# Fitting a minibinder to a mycobacterial endonuclease-like domain

An arginine on a helix offers a positive charge beside a stretch of hydrophobic surface and an accessible strand edge. Together they form a binding site on a PD-(D/E)XK endonuclease-like domain-containing protein from an unclassified Mycobacterium, the target of an 85-residue minibinder. All structures and binding effects described here were computed rather than measured.

Target sequence, possibly one domain of the protein: MLGTAFHEWVQRYFQAEKLFDLDDLPGAMDADRDDRGELEELQNAFAVSPWAARTPIDVEVPFDMMLAGRVVRGRIDAVFADDDGGVTVLDWKTGEPPSTDEELRHNAVQLAVYRLAWARLHDRPVSSVRAAFHYVRSGRTVVPDGLPDEDALIALLAAQPGGEEVAQLSR

Starting binder: QRYVDINDMFDDYEDAMSEAKRLWEEEGMSAEDIVEEVFGEYGSNPEILDEMVEVFEESEGPDLSEELGDRMLSLYFSLVVDANQ

Here is the predicted structure of the unmutated complex.
Amino acid sequence: MLGTAFHEWVQRYFQAEKLFDLDDLPGAMDADRDDRGELEELQNAFAVSPWAARTPIDVEVPFDMMLAGRVVRGRIDAVFADDDGGVTVLDWKTGEPPSTDEELRHNAVQLAVYRLAWARLHDRPVSSVRAAFHYVRSGRTVVPDGLPDEDALIALLAAQPGGEEVAQLSR
Amino acid sequence: QRYVDINDMFDDYEDAMSEAKRLWEEEGMSAEDIVEEVFGEYGSNPEILDEMVEVFEESEGPDLSEELGDRMLSLYFSLVVDANQ
Repeated sequence: MLGTAFHEWVQRYFQAEKLFDLDDLPGAMDADRDDRGELEELQNAFAVSPWAARTPIDVEVPFDMMLAGRVVRGRIDAVFADDDGGVTVLDWKTGEPPSTDEELRHNAVQLAVYRLAWARLHDRPVSSVRAAFHYVRSGRTVVPDGLPDEDALIALLAAQPGGEEVAQLSR
Repeated sequence: QRYVDINDMFDDYEDAMSEAKRLWEEEGMSAEDIVEEVFGEYGSNPEILDEMVEVFEESEGPDLSEELGDRMLSLYFSLVVDANQ
């Protein structure tokens, strides 16, 4: 659950102006070096990122919406204002960036969902919402090109099971 | 009403595909064994799992083209949705 612990910490990081509890000091929490060490590495890498120096519009933004005939639910990790009045939604990734453009394109379907969700929540054009991954360990922010629109998302996420069953229903 | 959790779905997909690459490249596992190892915990529909195996076999590994990657992601979404109901 390293990713969950990190995301919870980032939420507290952006709220840290409210209170710094002595029980949250790094030394007091350094009891098991394996799990604590990886989390501390992520925290340190995040703290020096350009995103950590900014104030987001919102963090951990919940959504639920109808997509591809189903209710989909999730959380947008953070949303930042852009200079032109639009926004950038951010997803914090604790792993390494993809090695190929095709792999990035497929991972970026996630960002297309977040972009659509924010646009619907705020009644804004999808074109006003940008989306990016921030790969925390490497410090790289990746802005994928050509995110699928709503129709492409629905087509991608509406797969049917099995050859014989799918062939009959799909025709 | 049931729902799909987008954060979990994509986090799990990324982890599964990353592990699939490791198993293929470092351990020389077959497509069949890899799919069971990385996707078997998200659903048990044998028709969907068999199609995932076919994708890795056609691609000769988990480095997927754009078309095969779209198909794999769609199959994964179907696997999760099937397991959710």

In the starting model, binder residues 4 and 6 made backbone hydrogen bonds with the target strand carrying V71 and R73. Binder helices 1 and 4 lay against the target helix carrying R105 and V109. Each step applied a pair of swaps to the best design so far and was judged against it.

## The strand edge and its surroundings

Step 1 was V4I + M9F. Binder V4 hydrogen-bonded through its backbone to target V71 and R73, while M9 had no steady contact. With these swaps installed, the binder was predicted to be superior, and both were carried forward. I4 kept the hydrogen bonds and reached target R70, while F9 remained out of contact. Isoleucine shares valine's strand-favoring branch and adds a carbon, which may have helped, although an indirect contribution from F9 could not be excluded.

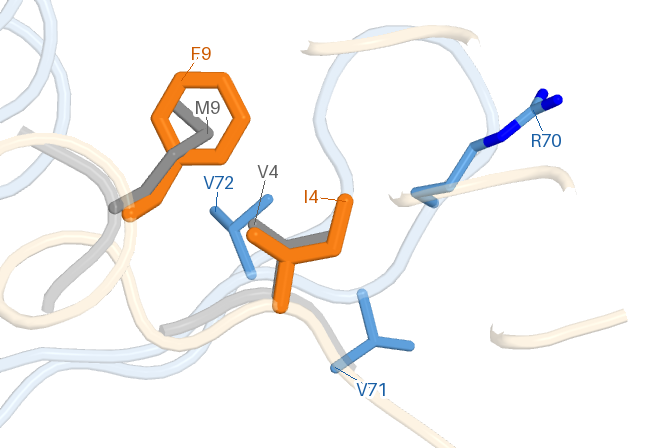
V4I + M9F near target R70, V71 and V72, with old side chains gray, new ones orange and target residues blue. Here and below, any dashes link polar atoms that lie close in one sampled model; the text counts only contacts that most of the models share.

Step 2 was Q1Y + F77I. Binder Q1 grazed target V71, and F77 lay against A68 and L157. Much weaker binding was computed. Y1 rested on target V71, and I77 traded A68 for L156, while binder E14 lost its salt bridge to target K93. A short, branched side chain may have been a poor substitute for the broad ring.

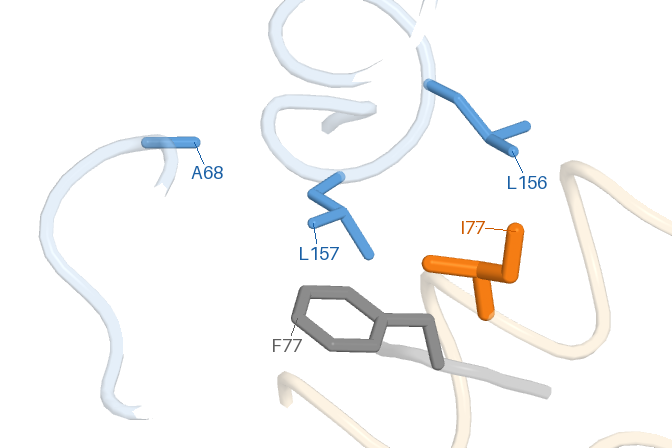
F77I with target A68, L156 and L157.

## Around target R105

Step 3 was F10T + E66Y. Binder F10 covered target V109 and Q110, and E66 formed a salt bridge with R105. Following the swaps, the modelled complex was less stable. T10 reached only target Q110, and Y66 lay against D101, E102 and R105 without a charge to pair. Either the reduced hydrophobic cover or the missing bridge could have been responsible.

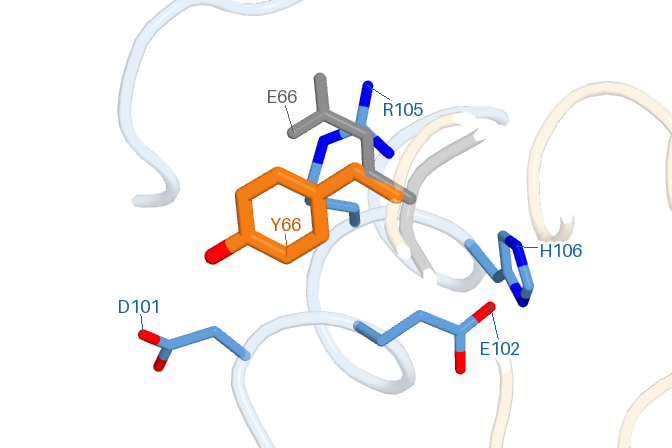
E66Y with target D101, E102, R105 and H106.

Step 4, L64A + E66R, altered the same bridging glutamate and a leucine that brushed target E102. The change was predicted to hurt binding. A64 made no steady contact, and R66 put a positive charge beside target R105. Repulsion was a plausible cost, and both replacements of E66 had given up its salt bridge.

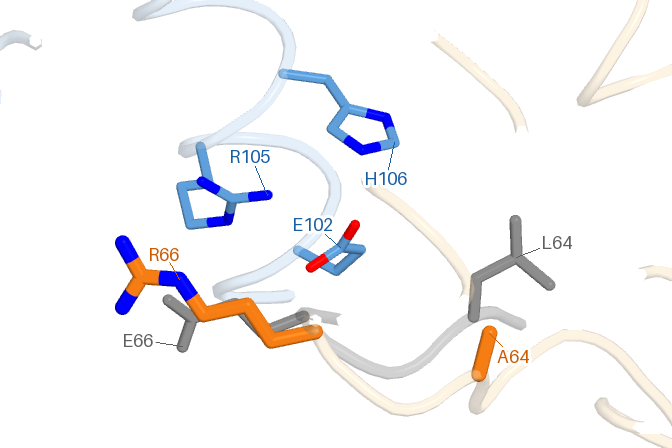
E66R + L64A with target E102, R105 and H106.

## The helix faces and their flanks

Step 5 was I4S + S74Y. Binder I4 paired with the target strand, and S74 hydrogen-bonded to the backbone of target L156 and A159. The resulting binder was predicted to be far inferior. No reliable bound arrangement emerged, so new contacts could not be assigned. Tyrosine may have been too large for the serine's place, and serine may have supported the strand pairing less well.

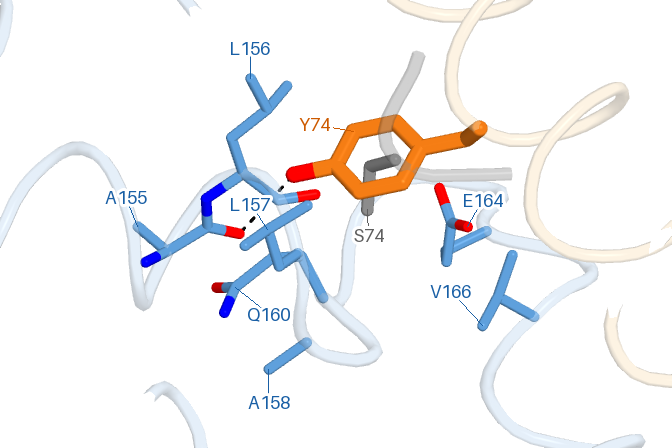
S74Y with target A155 to A158, Q160, E164 and V166.

Step 6 was F10R + E51I. Binder F10 sat on target V109 and Q110, and E51 on P161. The calculation gave much weaker binding. I51 stayed on the proline, but R10 left target V109 and hydrogen-bonded to H106 and N107, and the binder shifted. The new polar bonds apparently did not repay the lost hydrophobic packing.

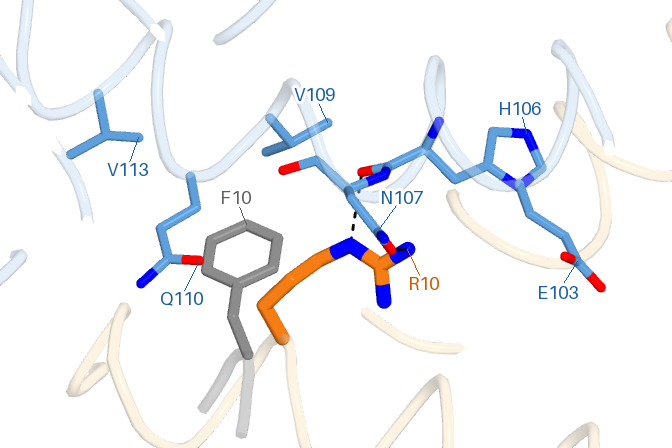
F10R with target H106, N107, V109, Q110 and V113.

Step 7 was Q1R + D5K, at binder residues that only skimmed target V71 and R73, respectively. The complex was predicted to be about equally stable, and the swaps were not kept. R1 found no steady partner, and K5 remained marginal. These side chains probably lay too far outside the interface for their charges to matter much.

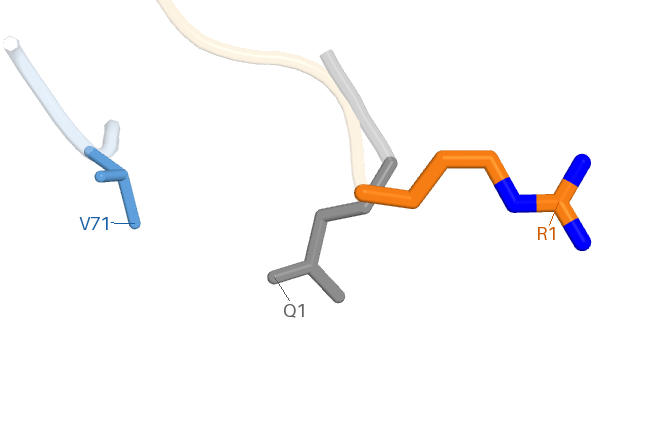
Q1R with target V71.

Step 8 was S78V + V81D. Binder S78 lightly touched target A159 and P161, and V81 leaned on R70. The change hurt predicted binding badly. V78 met target P161 and D81 formed a salt bridge with R70, but the binder moved and its I6 left target F63. An added charge pair was thus no guarantee of a better overall fit.

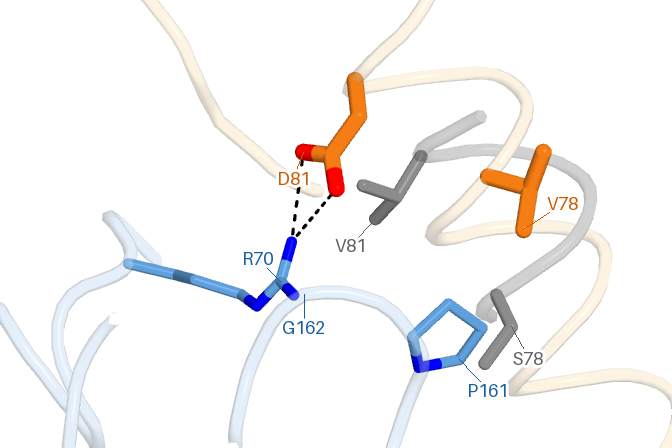
V81D + S78V with target R70, P161 and G162, the old binder laid onto the new pose.

Step 9 was R71N + L73W. Binder R71 had no steady partner, and L73 rested on target V109. With these swaps, the binder was expected to be much poorer. N71 stayed out of contact, while W73 touched target H106 as well as V109. The binder shifted and lost contacts with target F63, K93 and P161, suggesting that the indole was too bulky.

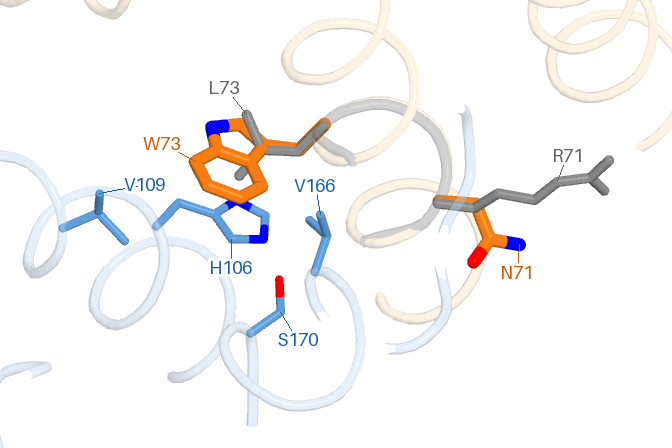
L73W + R71N with target H106, V109, V166 and S170, the old binder laid onto the new pose.

Step 10 was I4N + D70E. Binder I4 paired with the strand, while D70 formed a salt bridge with target R105, hydrogen-bonded to H106 and touched L156. Far weaker binding was computed. In a shifted pose, N4 lost the strand hydrogen bonds and E70 retained only target L156. Glutamate preserved the charge, but its extra length may have misplaced it.

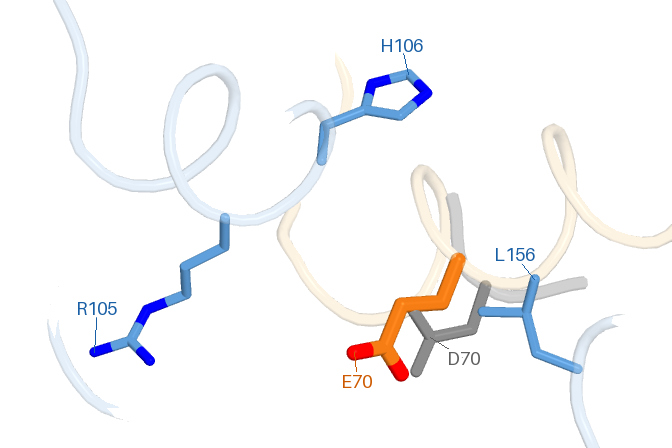
D70E with target R105, H106 and L156.

## The N-terminal loop and helix 4

Step 11 was Y3L + G69N. Binder Y3 spanned target V71 and R73, and G69 scarcely met H106. The modelled complex became much less stable. L3 held only target V71, and N69 pressed on H106, while neighboring binder D70 lost its bridge to target R105. Asparagine may have crowded this junction, in addition to any cost of losing the ring.

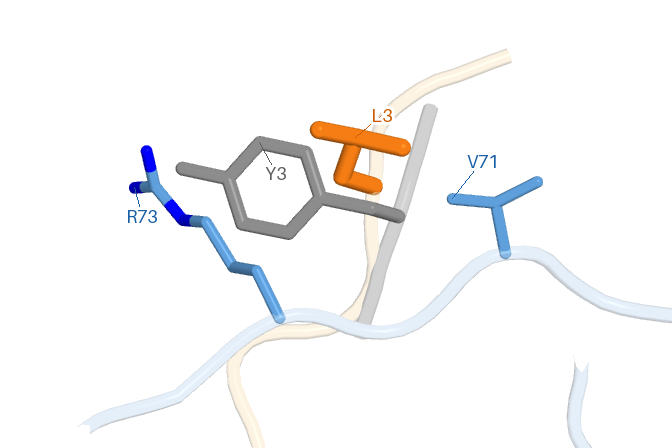
Y3L with target V71 and R73.

Step 12, Y3F + S74P, changed the same tyrosine and the serine bonded to the backbone of target L156 and A159. The pair was predicted to hurt binding severely. F3 preserved both strand contacts, whereas P74 touched its partners without hydrogen bonding, and the bridge from binder D70 disappeared. Proline, which has no hydroxyl and disrupts helices, was the likelier cause.

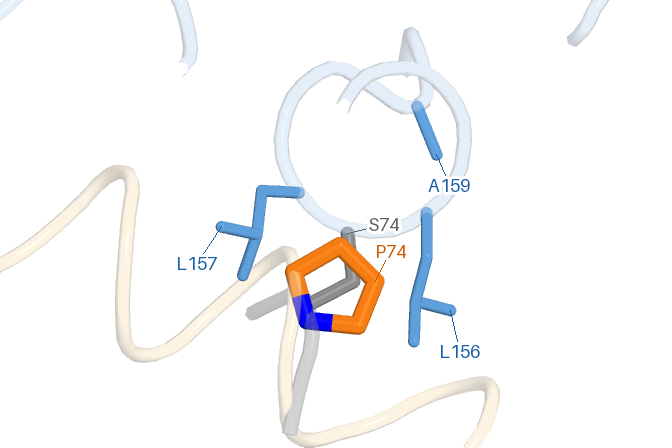
S74P with target L156, L157 and A159.

Step 13 was K21R + G69A. Binder K21 and G69 had only glancing contacts with target S99 and H106, respectively. This binder was predicted to be superior and became the best design so far. R21 remained peripheral, but A69 nestled against target E102 and R105. Binder Y13 and E14 gained contact with target H106, although E66 and D70 lost their hydrogen bonds to it. Alanine favors helices, and its methyl may have filled a space too small for asparagine, though the contribution of R21 was not isolated.

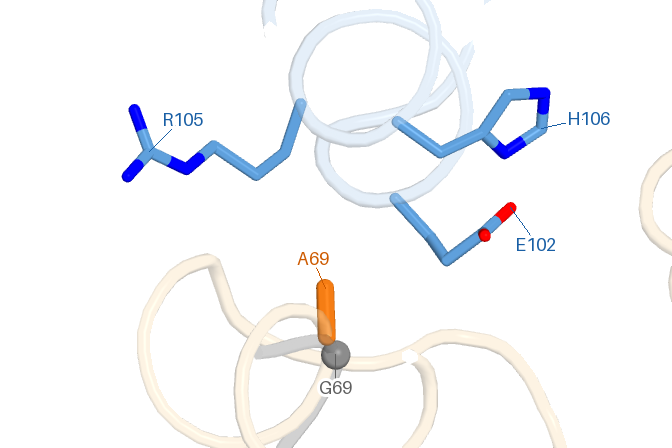
G69A with target E102, R105 and H106.

## Helix 1 and helix 4 side by side

Step 14 was F10Y + D63F. Binder F10 covered target V109 and Q110, and D63 grazed T100. Computed binding was much weaker. Y10 kept both contacts and added target H106, while F63 of the binder hardly reached target E102. Binder M17, A69 and L73 each lost a contact. The added hydroxyl may have disturbed a close fit, but the contacts offered no clear explanation.

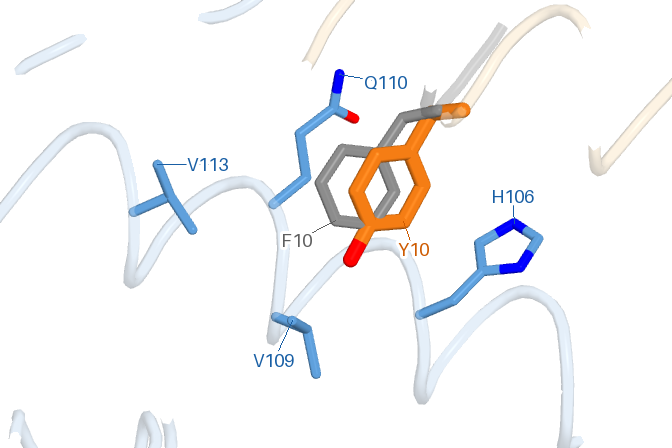
F10Y with target H106, V109, Q110 and V113.

Step 15, F10D + D70Y, replaced that phenylalanine and the aspartate that touched target L156 and bridged to R105. The complex was predicted to be far less stable. The binder shifted, D10 lost target V109, and Y70 lay on L156 and L169 with no salt bridge. A charge beside a hydrophobic patch and a neutral ring in place of an arginine's partner both looked poorly matched.

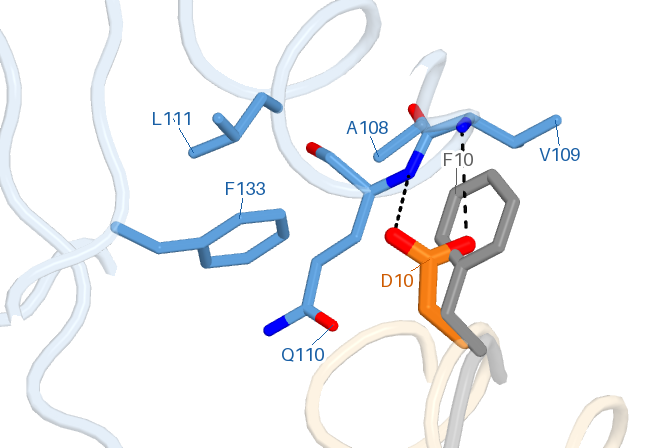
F10D with target A108 to L111 and F133, the old binder laid onto the new pose.

Step 16 was Y3Q + N7I. Binder Y3 lay across target V71 and R73, and N7 hydrogen-bonded to Y114 and the backbone of R75. The change greatly hurt predicted binding. Q3 kept both contacts, but I7 only brushed its surroundings. Isoleucine could not replace the amide's hydrogen bonds, which probably accounted for part of the loss.

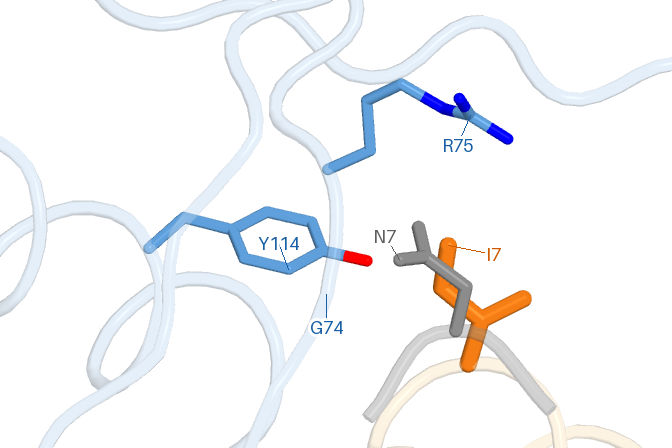
N7I with target G74, R75 and Y114.

Step 17 was D11E + D70N. Binder D11 was only just in reach of target K93, and D70 engaged R105 and L156. The model indicated a far inferior binder. E11 skimmed target M1, while N70 kept L156 but lost R105. Asparagine has nearly the shape of aspartate, so this result and the glutamate variant together suggested a need for both charge and short reach.

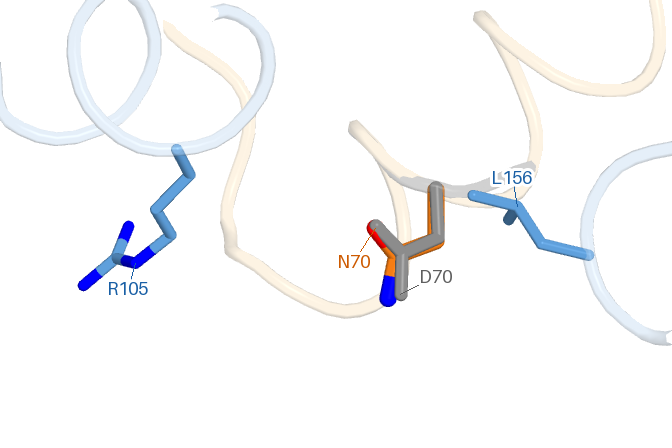
D70N with target R105 and L156.

Step 18 was S74I + V81Y. Binder S74 bonded to the backbone of target L156 and A159, and V81 touched R70. Much weaker binding was computed. Both new side chains met the same partners, but I74 made no hydrogen bonds, and the binder shifted, with I48 and E51 leaving target P161. Like tyrosine and proline, isoleucine probably could not stand in for a small hydrogen-bond donor.

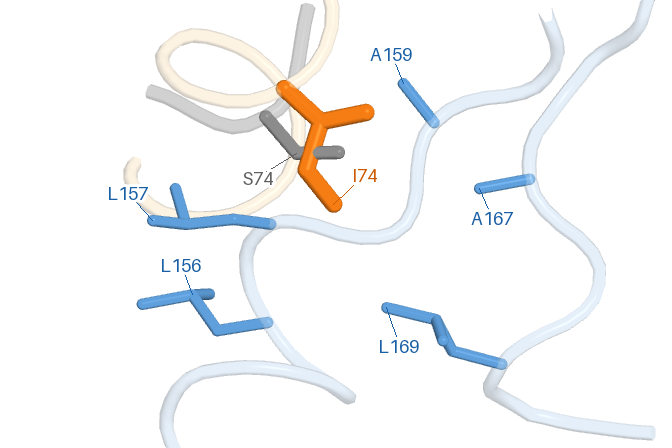
S74I with target L156, L157, A159, A167 and L169.

## What the target wants

The best design overall came from step 13. It carried V4I + M9F + K21R + G69A and was predicted to bind far better than the starting binder, with a confidently modelled interface.

Final binder: QRYIDINDFFDDYEDAMSEARRLWEEEGMSAEDIVEEVFGEYGSNPEILDEMVEVFEESEGPDLSEELADRMLSLYFSLVVDANQ

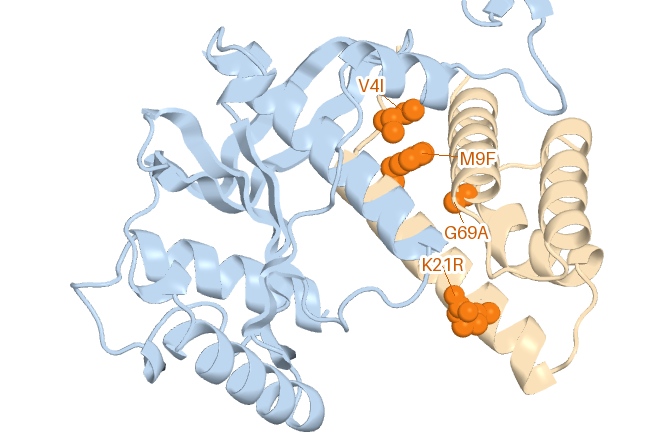
The final complex, with the target pale blue, the binder pale orange and side chains that differ from the start as orange spheres.

Because swaps came in pairs, preferences at single positions remained inferences. At the strand edge, the predictions favored a branched hydrophobic residue at binder position 4, with Y3 over target V71 and R73, I6 against F63, V72 and V113, and N7 hydrogen-bonding to R75 and Y114. Over target V109, they favored phenylalanine at binder position 10 and leucine at 73.

Beside target R105, the predictions favored acidic binder residues E66 and D70, with a small alanine at 69. Further along, they favored binder S74 for its hydrogen bonds to the target backbone, F77 against target L157 and V81 against target R70. They disfavored polar residues at binder positions 4 and 10, loss of charge at 66 or 70, and extra bulk at 73 or 74, even when the swaps created new contacts.